Designing a minibinder against the quinol monooxygenase YgiN

This site poses a mixed chemical problem: a proline and two leucines form a small nonpolar patch among acidic and basic side chains, and a binder has to suit both kinds of surface. The target is the quinol monooxygenase YgiN from Marinomonas, possibly just one domain of it, and the binder has 90 residues. All structures and outcomes here are computed predictions, untested by experiment.

Target sequence: MIHVIATIDAKPDCKQAILTELLAIRPEVLLEDGCLEYTPLALRPNTLGMEVTNHPNRLTLVEKWASEEHLKRHLETEHFLRYKAATEGLVEAVSINVFEPLA

Starting binder: RRRAEEYIPLFPDTPEGRAMRKLFRVLAYMEKYLAEENAELALQFVLIGPGHIAEAEAIGYAPEYVEEAREFFEELSRRVEALRARDAAQ

Modelled complex:
């Protein structure tokens, strides 16, 4: 099992449009073999006394895949390629980090 | 009634079996989001469910299970609608 944290930095005023496209494909992603998690996240204000770094144009996506091979197949699906095409002009930068669970 | 998730291992890793597994995953996600009382996420699976039912029916691999899945989907869809109505009233 692998974990993925994707950081998507939107161009100005494009974050919601990217989220809309991501949410449109998310149900089909969740049906893919080996998909265990596919969750967009928003920064949440809190009163816990923790330092908060605000990135107003950033979407964070957490994923779990049964294997790297399942993730590779995901990147080739019609719905993912449709998402990429629809958001190509809206994205400033994407950082994708793949993690091995330690527990 | 069995939880939808429990049906998934009954189907083989073939094109026909995978269509059935996807259909029961739709139902499993509807059950999950109903249990979490998240009507908005449950609705996303209501919207794609008919397409997956139609695909599985057209394949004709396991018609008894397709009919069971259809009945299951209709019941879960009524529960999603009831949850949406409750949320709108609050």
């Amino acid at each position: 099992m692998i974990h993925v944290i994707a950081t998507i930095d939107a161009k100005p005023d494009c974050k919601q449009a990217i989220l809309t496209e991501l949410l449109a494909i998310r149900p089909e992603v969740l049906l893919e073999d080996g998909c265990l998690e596919y969750t967009p996240l928003a920064l949440r204000p809190n009163t816990l006394g923790m330092e908060v770094t605000n990135h107003p144009n950033r979407l964070t996506l957490v994923e779990k895949w049964a294997s790297e091979e399942h993730l590779k197949r995901h990147l080739e699906t019609e719905h993912f390629l449709r998402y990429k095409a629809a958001t190509e002009g809206l994205v400033e930068a994407v950082s994708i980090n793949v993690f091995e669970p330690l527990a | 009634r069995r939880r939808a998730e429990e049906y998934i291992p009954l189907f083989p890793d073939t094109p026909e079996g995978r269509a059935m597994r996807k259909l029961f995953r739709v139902l499993a996600y509807m059950e999950k989001y109903l249990a979490e009382e998240n009507a908005e996420l449950a609705l996303q699976f209501v919207l794609i469910g008919p397409g997956h039912i139609a695909e599985a029916e057209a394949i004709g691999y396991a018609p008894e299970y397709v009919e069971e899945a259809r009945e299951f989907f209709e019941e879960l869809s009524r529960r999603v609608e009831a949850l949406r109505a409750r949320d709108a009233a609050q």

In the starting model, binder helix 2 places R25 and V26 against target L31 and Y29 against target L30. Helix 3 covers target P27 with Q44, F45 and I48, while its H52 hydrogen-bonds to target E28. Binder R21 and R25 form salt bridges with D33, in a target loop. Each round alters the current lead, the best design so far, and is compared with it.

Round 1. Swap in V26->I + I48->F and the design ends up a much weaker binder in the prediction. Binder V26 rests against target L31, and I48 against target P27, but the variant has no reliable docked position. Both replacements are larger and may crowd the patch, though their effects cannot be separated.

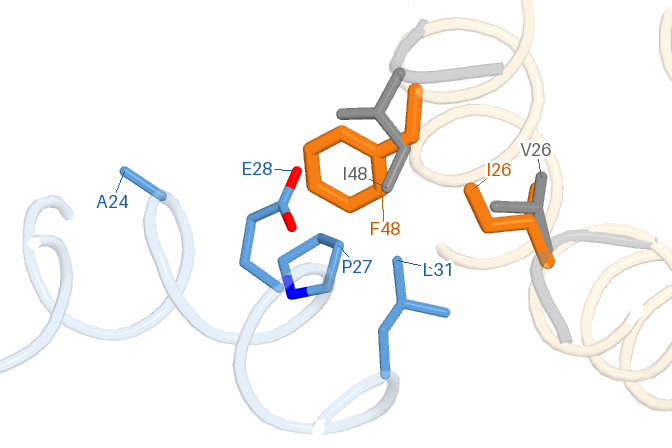
V26->I + I48->F laid onto the lead's pose by target P27 and L31, with old side chains gray, new ones orange and target residues blue. Dashes in these pictures mark polar contacts in a single prediction; the text goes by what most predictions agree on, which may be fewer bonds.

Round 2. The Y29->V variant, modelled with the target, is seemingly a far weaker binder. The tyrosine ring lies against target L30, whereas with valine the model cannot place the binder with confidence. A short, branched side chain probably covers that leucine poorly.

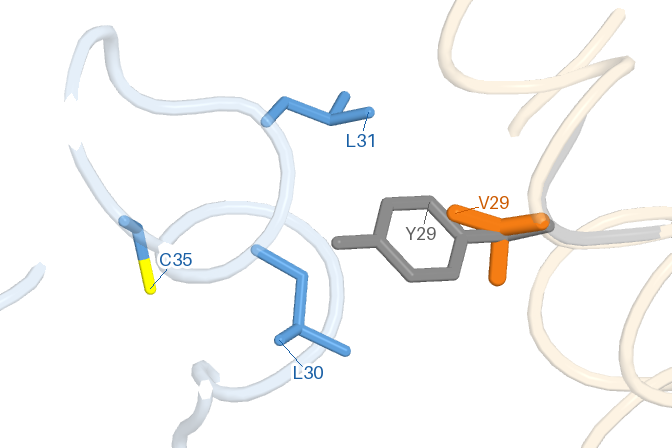
Y29->V overlaid on the lead's pose near target L30 and L31.

Round 3. Carrying Q44->M + F45->N, the binder is expected to attach much less firmly. Both original residues meet target P27, and F45 also reaches target L30. No dependable complex emerges, plausibly because a small polar amide replaces a ring facing nonpolar surface, although the methionine may contribute.

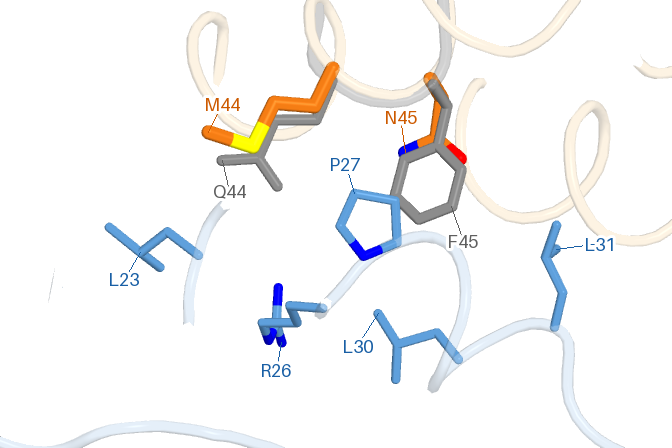
Q44->M + F45->N overlaid on the lead's pose near target P27 and L30.

Round 4. Predicted affinity for N38->D + L41->E goes up. Binder L41 only grazes target R26, but glutamate forms a salt bridge with it, and binder I48 gains contact with target L31. Position 38, in a loop, makes no lasting target contact either way. The new charge pair is the likeliest explanation, though it is not tested alone. Both changes enter the lead.

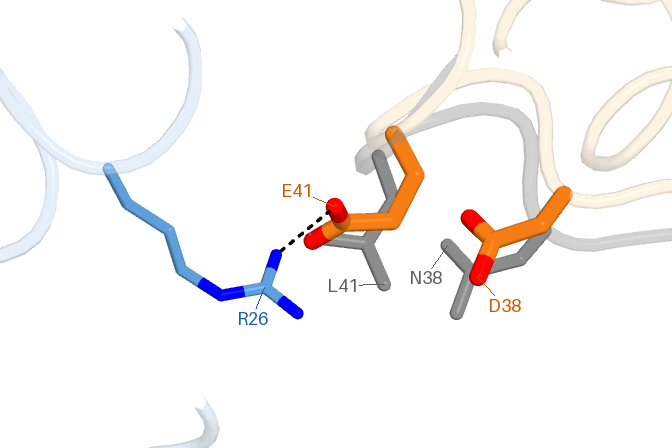
N38->D + L41->E with target R26.

Round 5. Under Y33->F + E55->K, modelled affinity moves upward. Binder Y33, initially hydrogen-bonded to target R26, only brushes it in the current lead, and phenylalanine loses even that. Neither glutamate nor lysine at binder position 55 engages the target steadily. The contacts do not explain the gain, and both changes are carried forward.

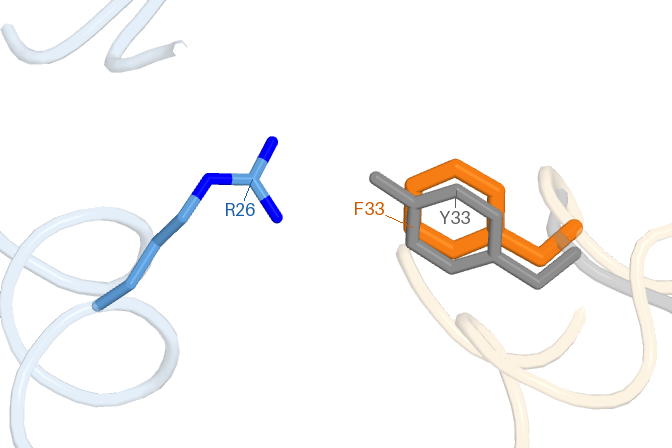
Y33->F with target R26.

Round 6. With D13->Q + H52->V swapped in, predicted binding is far weaker. Glutamine removes a like charge near target D33, but valine gives up the histidine's hydrogen bond to target E28 and its contact with target L31. Binder R25 also loses its salt bridge to target D33. These losses seem to outweigh any relief of repulsion.

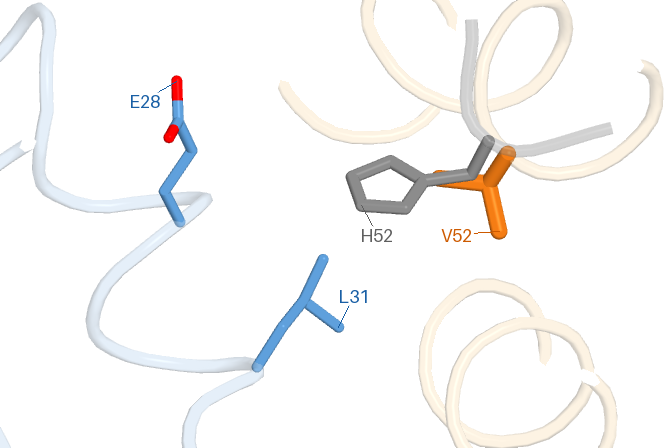
H52->V with target E28 and L31.

Round 7. The modelled F45->P variant appears to be a much weaker binder. In the current lead, F45 spans target P27, L30 and L31, and without it the docking is uncertain. Proline removes the ring and lacks the backbone NH that a helix needs, so it may also distort binder helix 3.

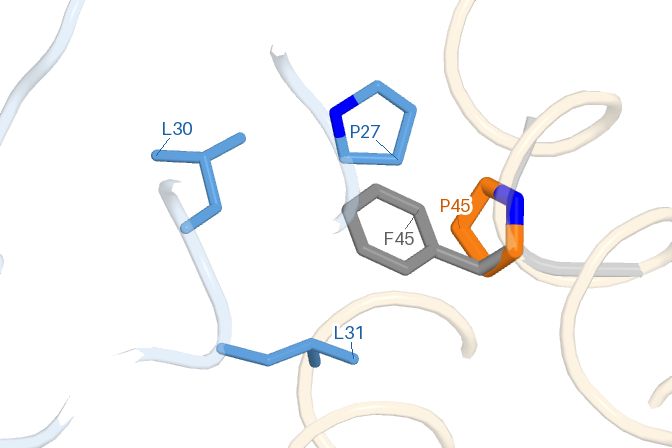
F45->P overlaid on the lead's pose near target P27, L30 and L31.

Round 8. Carrying R21->Q + K22->I, the binder is predicted to hold on far less firmly. In the lead, R21 pairs with target D33 and K22 lies along target L31. The variant finds no trustworthy placement. Both positive charges disappear beside an acidic loop, which may be the cause.

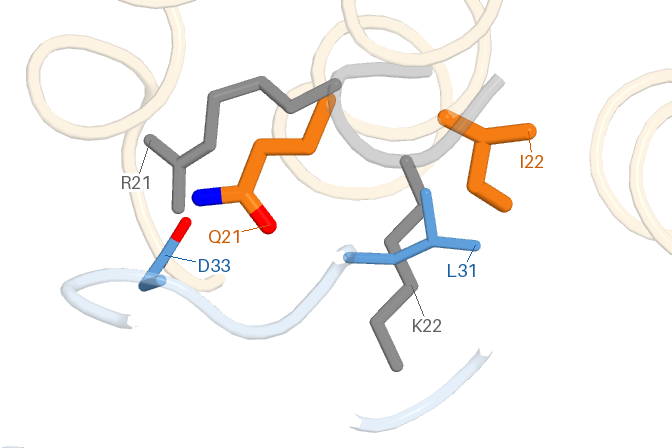
R21->Q + K22->I overlaid on the lead's pose near target L31 and D33.

Round 9. Computed affinity for R21->L + K22->R goes down sharply. Leucine cannot keep the salt bridge to target D33, and the new arginine only skims target L31, where lysine sat closely. Binder R25 loses its bridge to target D33 as well. A positive charge at binder position 22 apparently does not make up for losing R21.

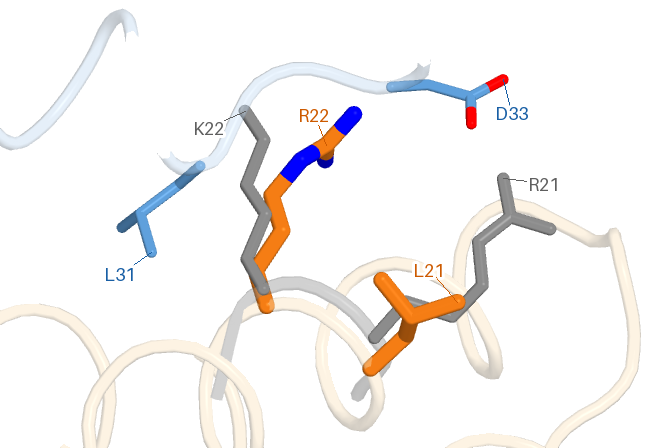
R21->L + K22->R with target L31 and D33.

Round 10. Under D13->R + Q44->Y, expected affinity moves steeply downward. Binder D13 sits near the like-charged target D33, and Q44 lightly touches target P27. Arginine might seem a better neighbor for an aspartate, yet the model settles on no reliable complex. Tyrosine may be too bulky here, but neither change can be singled out.

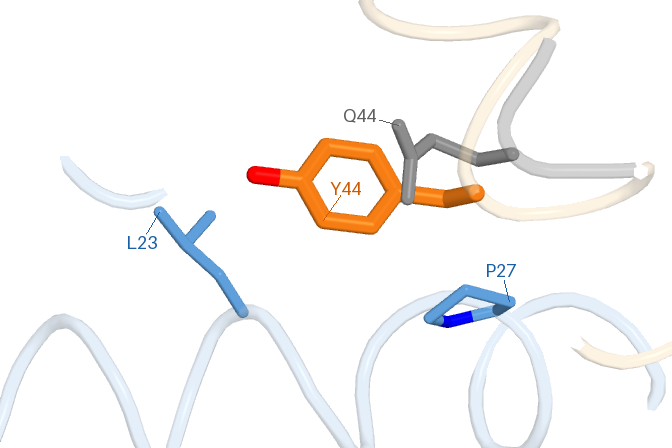
Q44->Y with target L23 and P27.

Round 11. Swap in F45->W + H52->M and the result is a weaker predicted binder. Tryptophan still covers target P27, L30 and L31, but methionine drops the hydrogen bond to target E28 and hardly reaches target L31. The salt bridge from binder E41 to target R26 also goes. The lost polar contacts may explain the decline, though the larger ring could share responsibility.

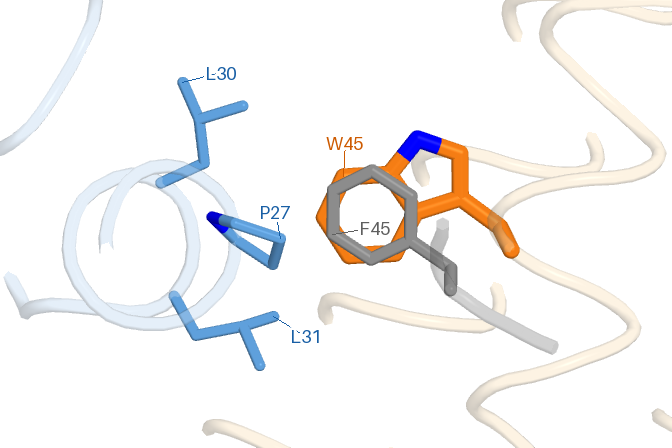
F45->W with target P27, L30 and L31.

Round 12. In the modelled complex, R25->I looks like a far weaker binder. Arginine lies against target L31, hydrogen-bonds to its backbone and pairs with target D33. Isoleucine keeps only the nonpolar contact, while binder R21 loses target D33 and binder F45 loses target L31. This single change suggests that R25 steadies the surrounding interface.

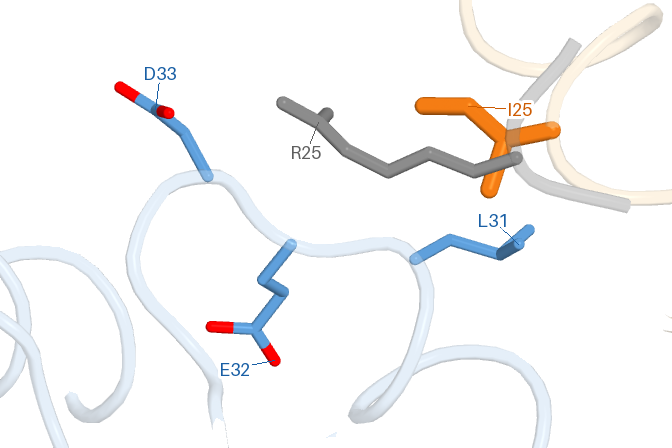
R25->I with target L31, E32 and D33.

Round 13. Carrying R21->F + R25->H, the binder should attach much less firmly, according to the model. Histidine still meets target L31 but loses the backbone hydrogen bond, and phenylalanine makes no steady contact. Neither preserves the arginines' pairing with target D33, probably because phenylalanine is uncharged and histidine is short and mostly neutral.

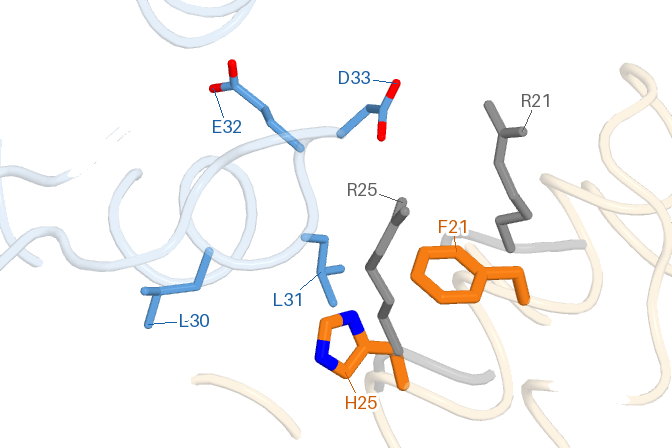
R21->F + R25->H with target L31 and D33.

Round 14. Predicted affinity for D13->N + K22->T falls a long way. Asparagine removes the like charge near target D33, and threonine touches target L31 as lysine does. However, binder R21 loses its bridge to target D33, and binder R25 its hydrogen bond to the target L31 backbone. The damage seems indirect, through the arginines' positioning.

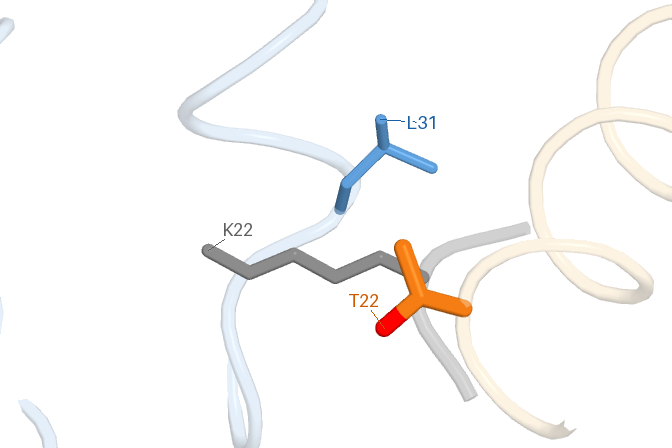
K22->T with target L31.

Round 15. Under F72->W, computed affinity moves upward. This position in binder helix 4 has no steady target contact with either ring, so direct contacts cannot explain the result. Tryptophan might improve the binder's own packing. The change joins the lead.

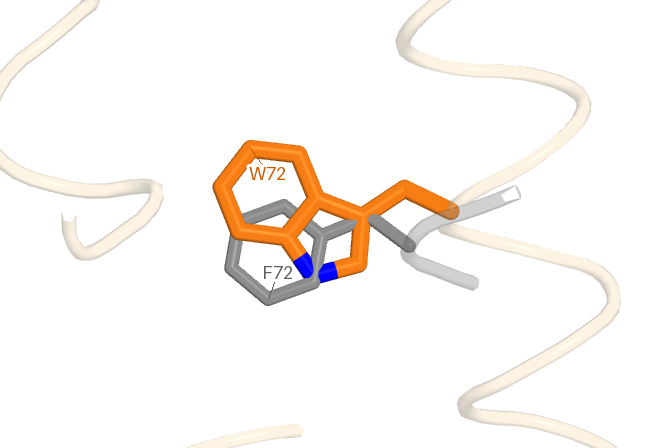
F72->W, with no target residue near enough to draw.

Round 16. Swap in R25->W and the binder ends up much weaker in the model. Tryptophan makes only glancing contact with target L31 and replaces neither of arginine's polar links. The lead's salt bridges from binder R21 to target D33 and from binder D13 to target R73 vanish too. Bulk appears to be no substitute for a long, charged hydrogen-bond donor.

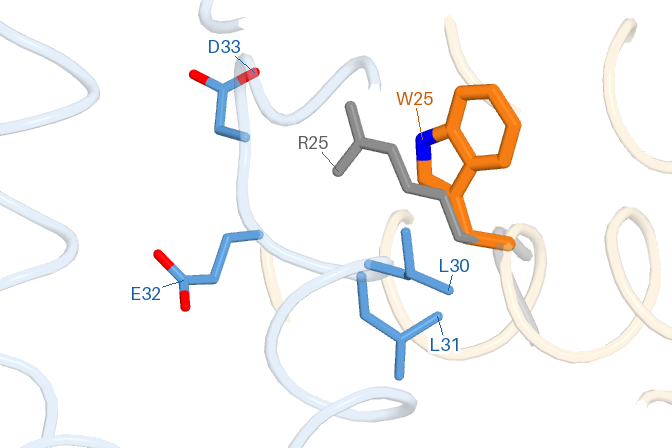
R25->W with target L31, E32 and D33.

Round 17. The Y29->I variant, as modelled, is seemingly a weaker binder. Isoleucine keeps the contact with target L30, but binder K22 slips off target L31. Together with the valine of round 2, this suggests that branched aliphatic side chains seat the binder less well than the broad tyrosine ring.

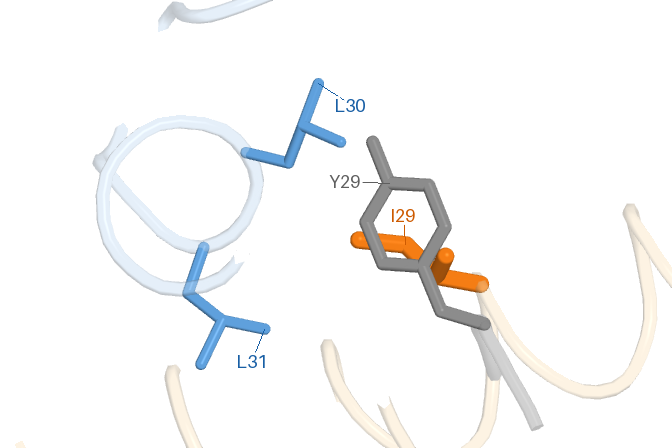
Y29->I with target L30 and L31.

Round 18. Carrying K22->R + H52->A, the binder is expected to attach less firmly. Arginine retains contact with target L31 and adds a salt bridge to target E28. Alanine, however, abandons the histidine's contacts with both, and binder R25 loses its hydrogen bond to the target L31 backbone. The new bridge apparently fails to cover these losses.

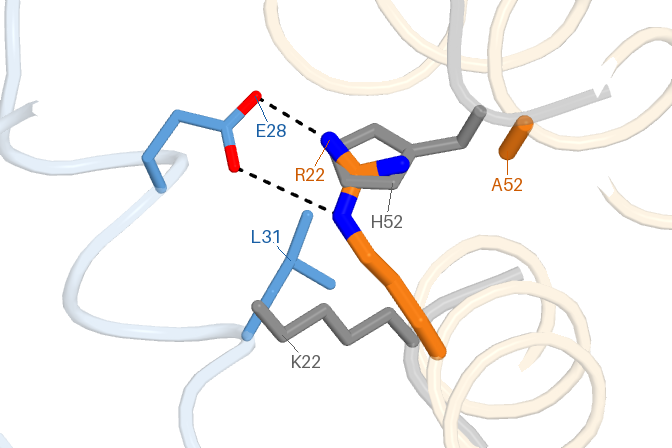
K22->R + H52->A with target E28 and L31.

The best design overall is the lead from round 15, carrying Y33->F + N38->D + L41->E + E55->K + F72->W. Its interface is modelled with confidence, and it is predicted to bind far better than the starting design.

Final binder: RRRAEEYIPLFPDTPEGRAMRKLFRVLAYMEKFLAEEDAEEALQFVLIGPGHIAKAEAIGYAPEYVEEAREWFEELSRRVEALRARDAAQ

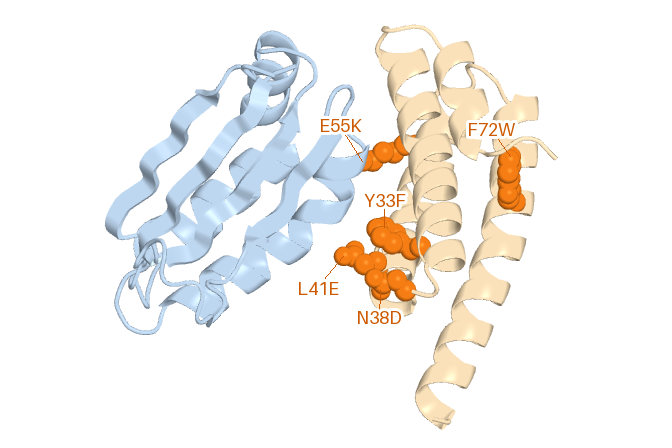
The final complex, with the target pale blue, the binder pale orange and side chains that differ from the start as orange spheres.

The predictions favor a binder that covers target P27, L30 and L31 closely, with aromatic rings at binder positions 29 and 45 and moderate nonpolar side chains at 26 and 48, flanked by K22 and Q44. Around this patch they favor matched polar partners: arginines at binder positions 21 and 25 for target D33, histidine at 52 for target E28, and glutamate at 41 for target R26. Single changes support R25, Y29 and F45 directly, while the other interface preferences rest on paired changes. Away from the interface, tryptophan at binder position 72 is also favored.

The predictions argue against uncharged replacements for R25, smaller side chains at binder positions 29 and 45, and proline in helix 3. Binder D13 also seems best left alone: despite its like charge near target D33, it pairs with target R73 in the final model, and every variant that replaces it fares far worse, though always alongside another change.